# Substitutions in a minibinder against holo-[acyl-carrier-protein] synthase

The target is holo-[acyl-carrier-protein] synthase from Lactobacillales.

Target sequence: MIIGLGSDIVEIGRIKQAVERNPRFVSKVLTADELSVYETFSNDVRWYEYVAGRWAAKEAFSKAYGTGISSHLHFHDIEVANDDQGKPYIRSSKLTDQVHLTISHTAHYATATVIIEAL

Starting binder sequence: DDNATYGDFDTSAPPFDDVRILYLLYQDGDPEDRERIVAELRELIAGDESLHRFLRYLARHYGNDQDLLAAFQ

Modelled complex:
């Protein structure tokens, strides 16, 4: 049974501007494991695409969870990883229910959709 | 508003993204960065009641930032 649904869209250019202003912005959004992946990219287009995709995914999750990003659910409580096939998925200690994630982007926007299903 | 929830705001709209991004930068800023970010937030909000309420929501419920709440009465 679906118990949560959320989506988000973000302009990659806004993420780029934030990162360029203060690189510590990246560490506010990304977990340590996500940062280690981010640091493997050698192309700045990939940098901002990745951060924007994670931002959108975490915002979408927070909407599906029902709280938004808040004192009860921070960016670092939500981690996006990739499985053996490269498919993104969410890890979070805040719930044990099944979480479905998809991320898409254009040259200018990243978007994500999250569905939470009861076990 | 003490009872406001995240769903009360369109966090996907560009001005709301800008407020949240500036707020995150504020949290990690040194005192000089924070002063500059407060000035930018005042310009961005500029009489927009929804953006003002959203910033106060973040300051109250996400970060519990009393200095920022005082600055944006």
């Amino acid at each position: 049974m679906i118990i949560g649904l959320g989506s988000d869209i973000v302009e990659i250019g806004r993420i780029k501007q934030a990162v360029e202003r203060n690189p510590r912005f990246v560490s506010k959004v990304l977990t340590a494991d996500e940062l280690s992946v981010y640091e493997t990219f050698s192309n700045d287009v990939r940098w901002y695409e990745y951060v924007a995709g994670r931002w959108a995914a975490k915002e979408a999750f927070s909407k599906a969870y029902g709280t938004g990003i808040s004192s009860h659910l921070h960016f670092h409580d939500i981690e996006v990883a990739n499985d053996d096939q490269g498919k993104p998925y969410i890890r979070s200690s805040k719930l044990t229910d099944q979480v479905h994630l998809t991320i898409s982007h254009t040259a200018h926007y990243a978007t994500a959709t999250v569905i939470i299903e009861a076990l | 508003d003490d009872n406001a929830t995240y769903g009360d705001f369109d966090t996907s709209a560009p001005p709301f993204d800008d407020v949240r991004i500036l707020y995150l930068l504020y949290q990690d800023g040194d005192p000089e960065d924070r002063e500059r970010i407060v000035a930018e937030l005042r310009e961005l909000i500029a009489g927009d009641e929804s953006l003002h309420r959203f910033l106060r929501y973040l300051a109250r419920h996400y970060g519990n930032d009393q200095d920022l709440l005082a600055a944006f009465q």

All structures and binding effects described here are predicted by computation rather than measured in a laboratory.

## Step 1: Leu24 to Tyr

Leu24, in binder helix 1, rests against the target's Phe25, Trp55 and Phe75. With Tyr here, predicted engagement of the target persists essentially unchanged. The ring keeps Trp55 and Phe75 but trades Phe25 for target Lys28, apparently an even exchange. The starting design remains the parent sequence, the best so far, on which the next variant is built.

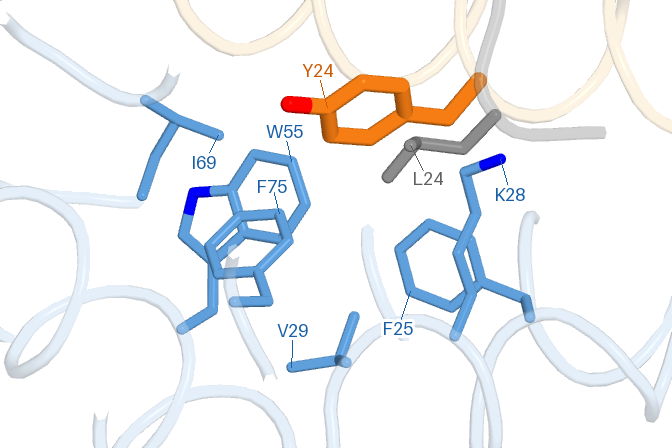
Leu24 to Tyr, with the old side chain gray, the new one orange and target residues, including Phe25, Trp55 and Phe75, blue. Here and below, any dashes link polar atoms that lie close in one sampled model; the text goes by what most predictions agree on, which may be fewer bonds.

## Step 2: Arg20 to His

Arg20 in helix 1 contacts target Trp55 and Ile69 and forms a salt bridge with Glu59. The modelled interface with His is likely better than that of the parent sequence. His20 keeps Trp55 and Ile69, hydrogen-bonds to Glu59 and adds target Phe75. A compact polar ring may suit these aromatic surroundings while still satisfying the carboxylate. His20 is carried forward.

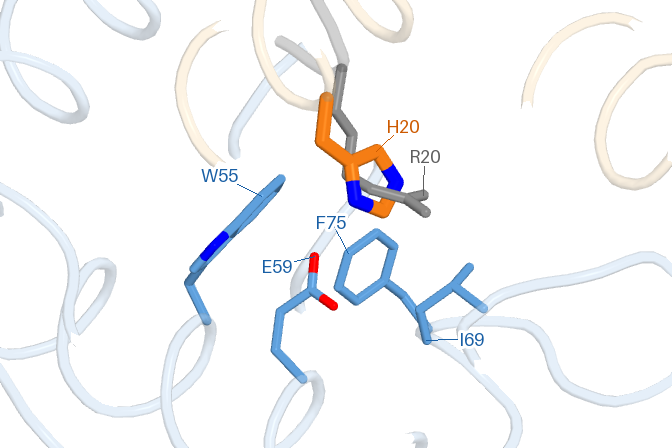
Arg20 to His among target Trp55, Glu59, Ile69 and Phe75.

## Step 3: Tyr6 to Leu

The binder's loop residue Tyr6 lies against target Lys63, Thr67 and Gly68. If it becomes Leu, predicted binding stays about level. Leu reaches the same three residues, which suggests that these particular contacts do not require a ring. The parent sequence keeps Tyr6.

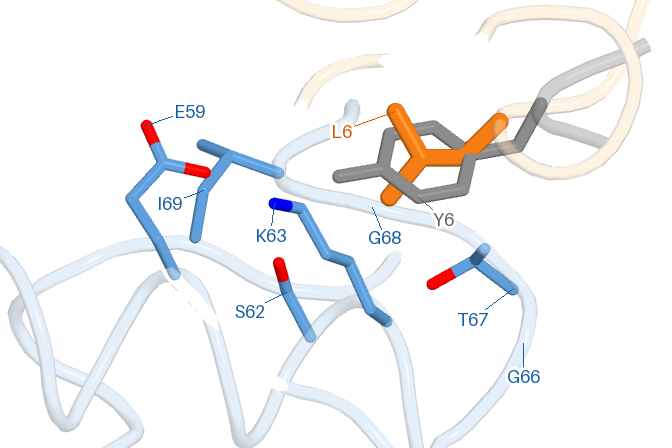
Tyr6 to Leu beside target Lys63, Thr67 and Gly68.

## Step 4: Arg36 to Tyr

Arg36 in helix 2 sits near another positive charge, target Arg21. Computed engagement by the Tyr variant is much the same as before. Tyr removes the like-charge pairing but only grazes Arg21, so the repulsion may be minor, with little gained in its place. The substitution is not kept.

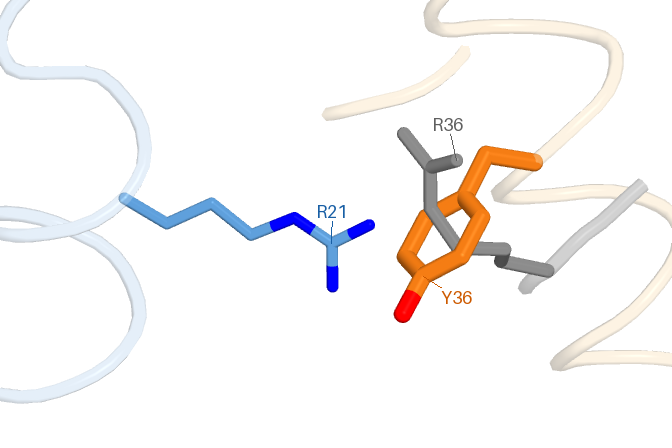
Arg36 to Tyr, shown with target Arg21.

## Step 5: Asp33 to Glu

Asp33, also in helix 2, scarcely reaches target Arg21. With Glu, the predicted interface likely improves on that of the parent sequence. Glu33 forms a salt bridge with Arg21, probably because the extra methylene brings its charge within range. Elsewhere, binder Gln27 gains a hydrogen bond to target Lys28. Glu33 is retained.

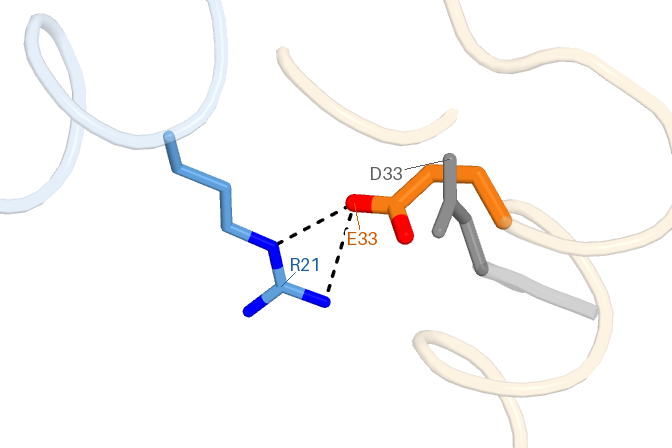
Asp33 to Glu next to target Arg21.

## Step 6: Asp17 to Val

Asp17 in helix 1 places its negative charge close to target Asp8. If Val replaces it, predicted binding goes up sharply. Val17 leans against target Arg14, and binder Leu24 gains contact with target Lys28. Relief of repulsion and a lower cost of shedding water could both contribute. Val17 joins the parent sequence.

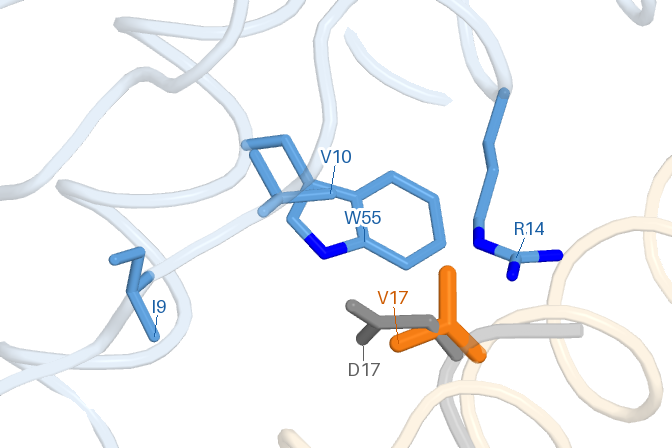
Asp17 to Val with target Ile9, Val10, Arg14 and Trp55.

## Step 7: Leu25 to Val

Leu25 in binder helix 1 touches target Phe25. Expected engagement by the Val variant holds roughly steady. Val keeps that contact, adds target Asn22 and makes a backbone hydrogen bond to target Arg24. Binder Ile21 and Leu24 each lose some packing, however, which may cancel the gains. Leu25 stays.

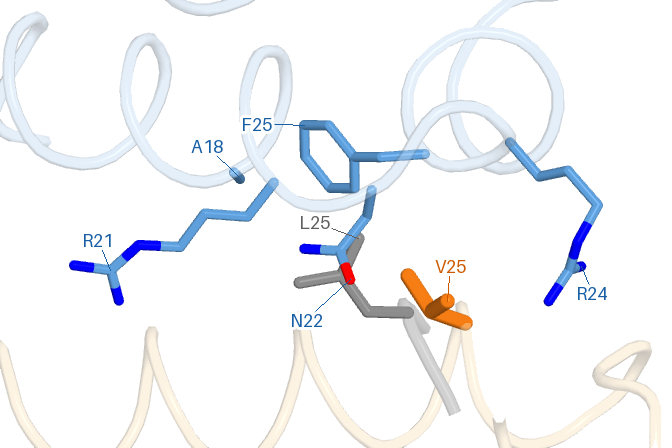
Leu25 to Val near target Asn22, Arg24 and Phe25.

## Step 8: Gln27 to Tyr

Gln27 in helix 1 lies along target Lys28 and hydrogen-bonds to it. The computed interface with Tyr is likely worse than that of the parent sequence. Tyr27 finds no stable partner on the target, suggesting that the flexible amide meets the lysine in a way the bulky ring cannot. Gln27 is kept.

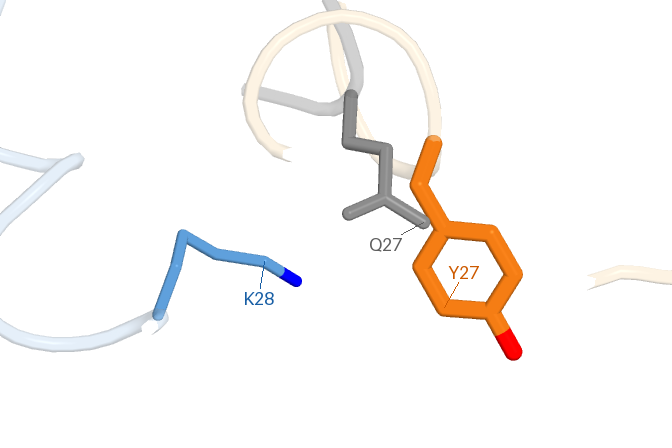
Gln27 to Tyr, shown with target Lys28.

## Step 9: Thr11 to Gln and Pro14 to Glu

Thr11, in the binder's loop, lightly brushes target Glu59 and Lys63, while Pro14 in helix 1 just reaches target Glu11 and Arg14. If they become Gln and Glu respectively, predicted binding goes down steeply. Gln11 has no lasting target contact, and Glu14 forms a salt bridge with Arg14 but lies near the negative Glu11. Binder Tyr57 also loses its hydrogen bond to the backbone of target Ile69. This step cannot separate the two effects, and both substitutions are dropped.

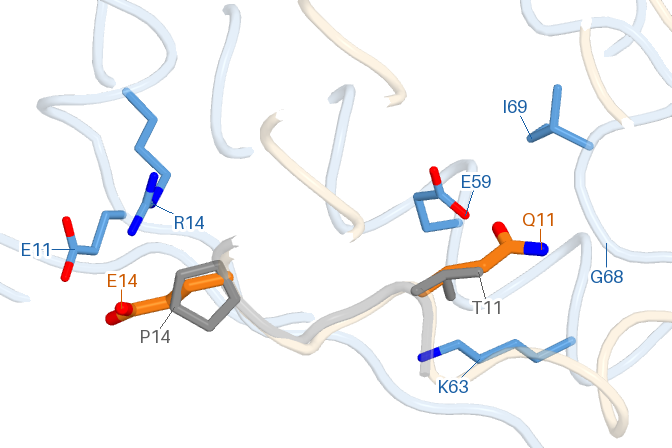
Thr11 to Gln and Pro14 to Glu with target Glu11, Arg14, Glu59 and Lys63.

## Step 10: Tyr6 to Phe

In the current parent sequence, Tyr6 hydrogen-bonds to target Glu59 and packs against it, Gly68 and Ile69. Modelled engagement by the Phe variant is about unchanged. Phe6 lacks the hydrogen bond and settles on target Thr67 and Gly68, so the hydroxyl seems dispensable when the ring remains. Tyr6 stays in place.

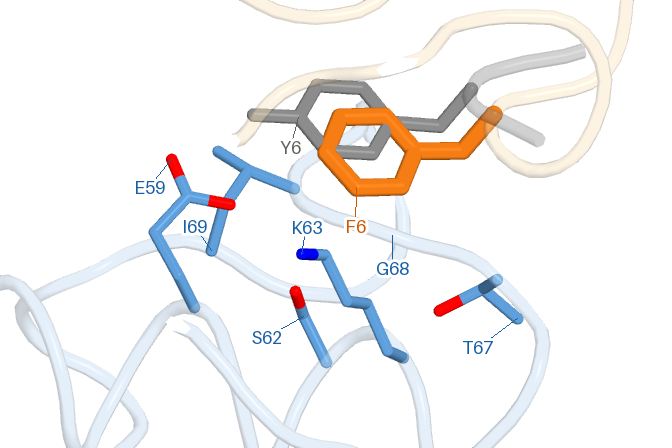
Tyr6 to Phe beside target Glu59, Thr67, Gly68 and Ile69.

## Step 11: Asp28 to Glu and Tyr62 to Val

Asp28 in helix 1 forms a salt bridge with target Lys28, and Tyr62 in helix 3 contacts target Ile69 and His74. With Glu28 and Val62 together, the predicted interface is likely better than that of the parent sequence. Glu28 lies against target Arg24 and Lys28 without the salt bridge, while Val62 meets target Ile69 and Ser70. The longer acid may span the basic patch, and the smaller Val may fit the target loop, but neither can be credited alone. Both are carried forward.

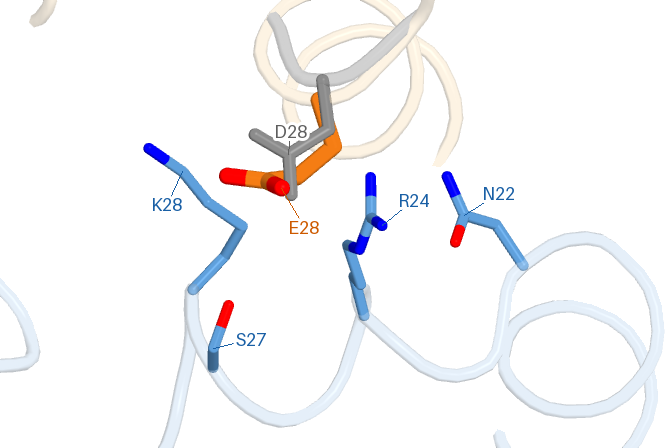
Asp28 to Glu among target Asn22, Arg24, Ser27 and Lys28.

## Step 12: Glu28 to Ile

Binder Glu28 now rests on target Arg24 and Lys28. If it becomes Ile, expected binding stays roughly put. Ile keeps both contacts, adds target Asn22 and Phe25, and makes a backbone hydrogen bond to Arg24. Broader packing may compensate for the lost charge. The parent sequence retains Glu28.

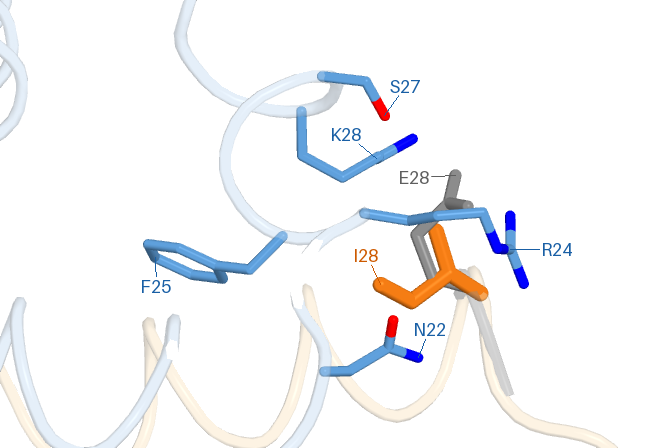
Glu28 to Ile with target Asn22, Arg24, Phe25 and Lys28.

## Step 13: Ile21 to Asn and Tyr57 to Ala

Ile21 in helix 1 nestles among target Arg14, Phe25 and Trp55, and Tyr57 in helix 3 hydrogen-bonds to the backbone of target Ile69. Predicted engagement by the variant with Asn21 and Ala57 wanes greatly. The binder cannot be placed reliably on the target, so its new contacts are unknown. A polar amide in a hydrophobic site, removal of the tyrosine, or both could be responsible. Neither substitution is kept.

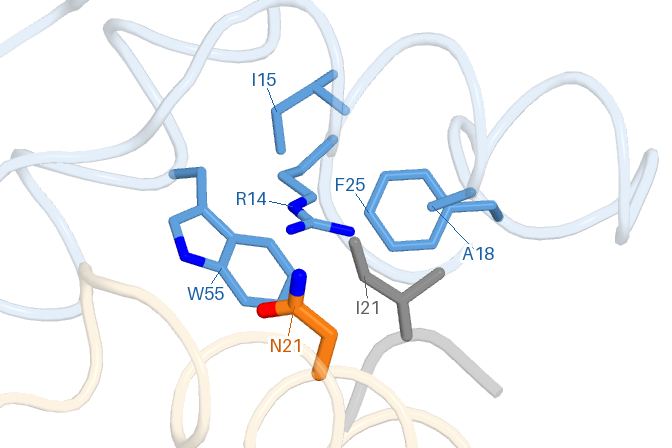
Ile21 to Asn, shown with target Arg14, Phe25 and Trp55.

## Step 14: Thr11 to Gln

Binder Thr11, in marginal contact with target Glu59 and Lys63, now changes to Gln alone. The modelled interface is likely far worse than that of the parent sequence. Gln11 only skims target Glu59, Gly68 and Ile69, so its own contacts do not explain the loss. Binder Tyr57 again loses its bond to Ile69, hinting that Thr11 supports the surrounding structure. This substitution could account for step 9, leaving the effect of Pro14 to Glu unresolved. Thr11 stays.

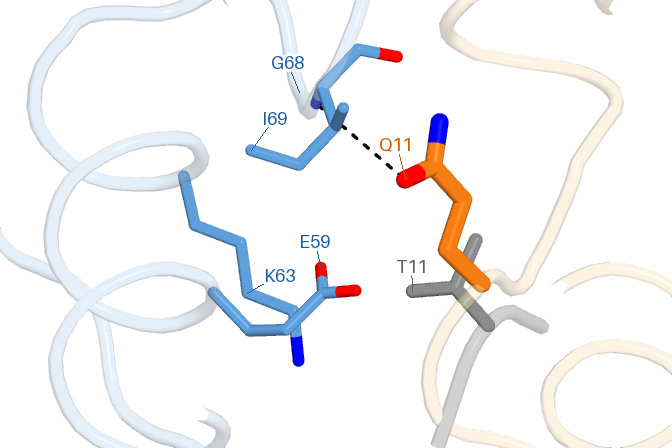
Thr11 to Gln near target Glu59, Lys63, Gly68 and Ile69.

## Step 15: Tyr6 to Leu

Leu again replaces binder Tyr6, which now contacts target Gly68 and Ile69 and hydrogen-bonds to Glu59. When the substitution is made in this background, predicted binding goes down. Leu6 touches only target Lys63. In step 3 it reproduced the tyrosine's contacts, whereas here it loses them, which probably explains the difference. Since Phe is tolerated in step 10, the ring may matter more than the hydroxyl. Tyr6 is retained.

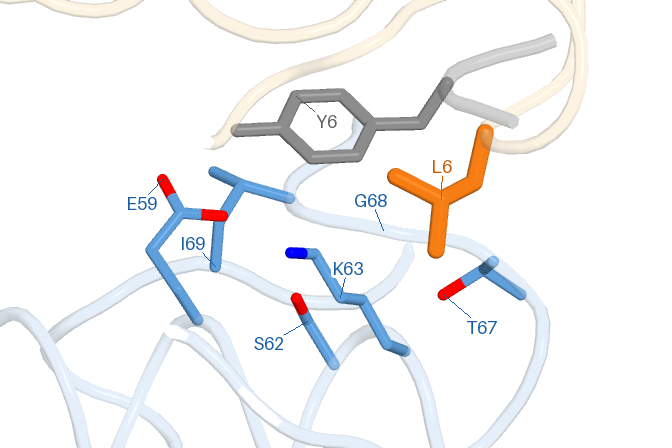
Tyr6 to Leu with target Glu59, Lys63, Gly68 and Ile69.

## Step 16: Ile21 to Lys

Binder Ile21, packed against target Arg14, Phe25 and Trp55, changes to Lys. Computed engagement of the target weakens severely. The binder adopts a different pose, in which Lys21 touches target Trp55 and Glu59, forms a salt bridge with Asp8 and approaches the positive Lys63. The original site probably cannot accommodate a buried charge, in keeping with a need for nonpolar packing. Ile21 is kept.

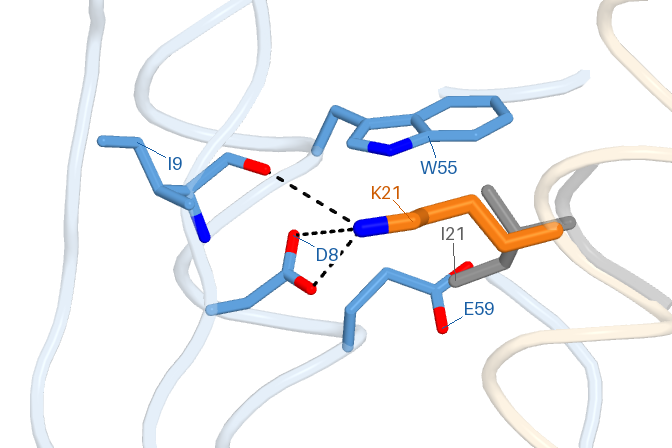
Ile21 to Lys, with the previous binder laid onto the new pose, beside target Asp8, Ile9, Trp55 and Glu59.

## Final design and predicted preferences

The best design is the parent sequence from step 11, which carries Asp17 to Val, Arg20 to His, Asp28 to Glu, Asp33 to Glu and Tyr62 to Val. It is predicted to bind far better than the start, and its interface is modelled with confidence.

Final binder sequence: DDNATYGDFDTSAPPFVDVHILYLLYQEGDPEERERIVAELRELIAGDESLHRFLRYLARHVGNDQDLLAAFQ

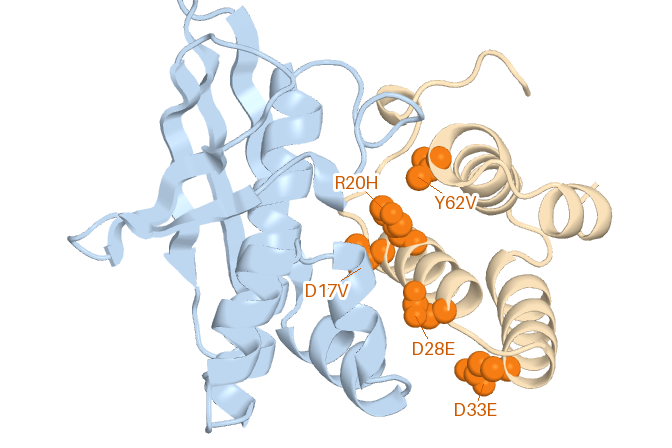
The final complex, with the target pale blue, the binder pale orange and side chains that differ from the start as orange spheres.

The predictions favor a nonpolar face on binder helix 1, where Val17, Ile21, Leu24 and Leu25 together cover target Arg14, Phe25, Trp55 and Phe75. Within that face, His20 combines aromatic packing with a hydrogen bond to target Glu59. Around it, the target's basic residues take acidic or polar partners of sufficient reach: Asp18 for Arg14, Glu33 and Glu40 for Arg21, and Gln27 for Lys28. Binder Tyr57, His61 and Val62 hold the target loop from Ile69 to Ser71, while the binder's own loop favors an aromatic ring at position 6 and Thr at 11.

Binder positions 24, 25, 28 and 36 tolerate the alternatives tried. The predictions disfavor an acid at 17 beside target Asp8, Lys and possibly other polar residues at 21, Tyr at 27, and Gln at 11, even though that position hardly meets the target.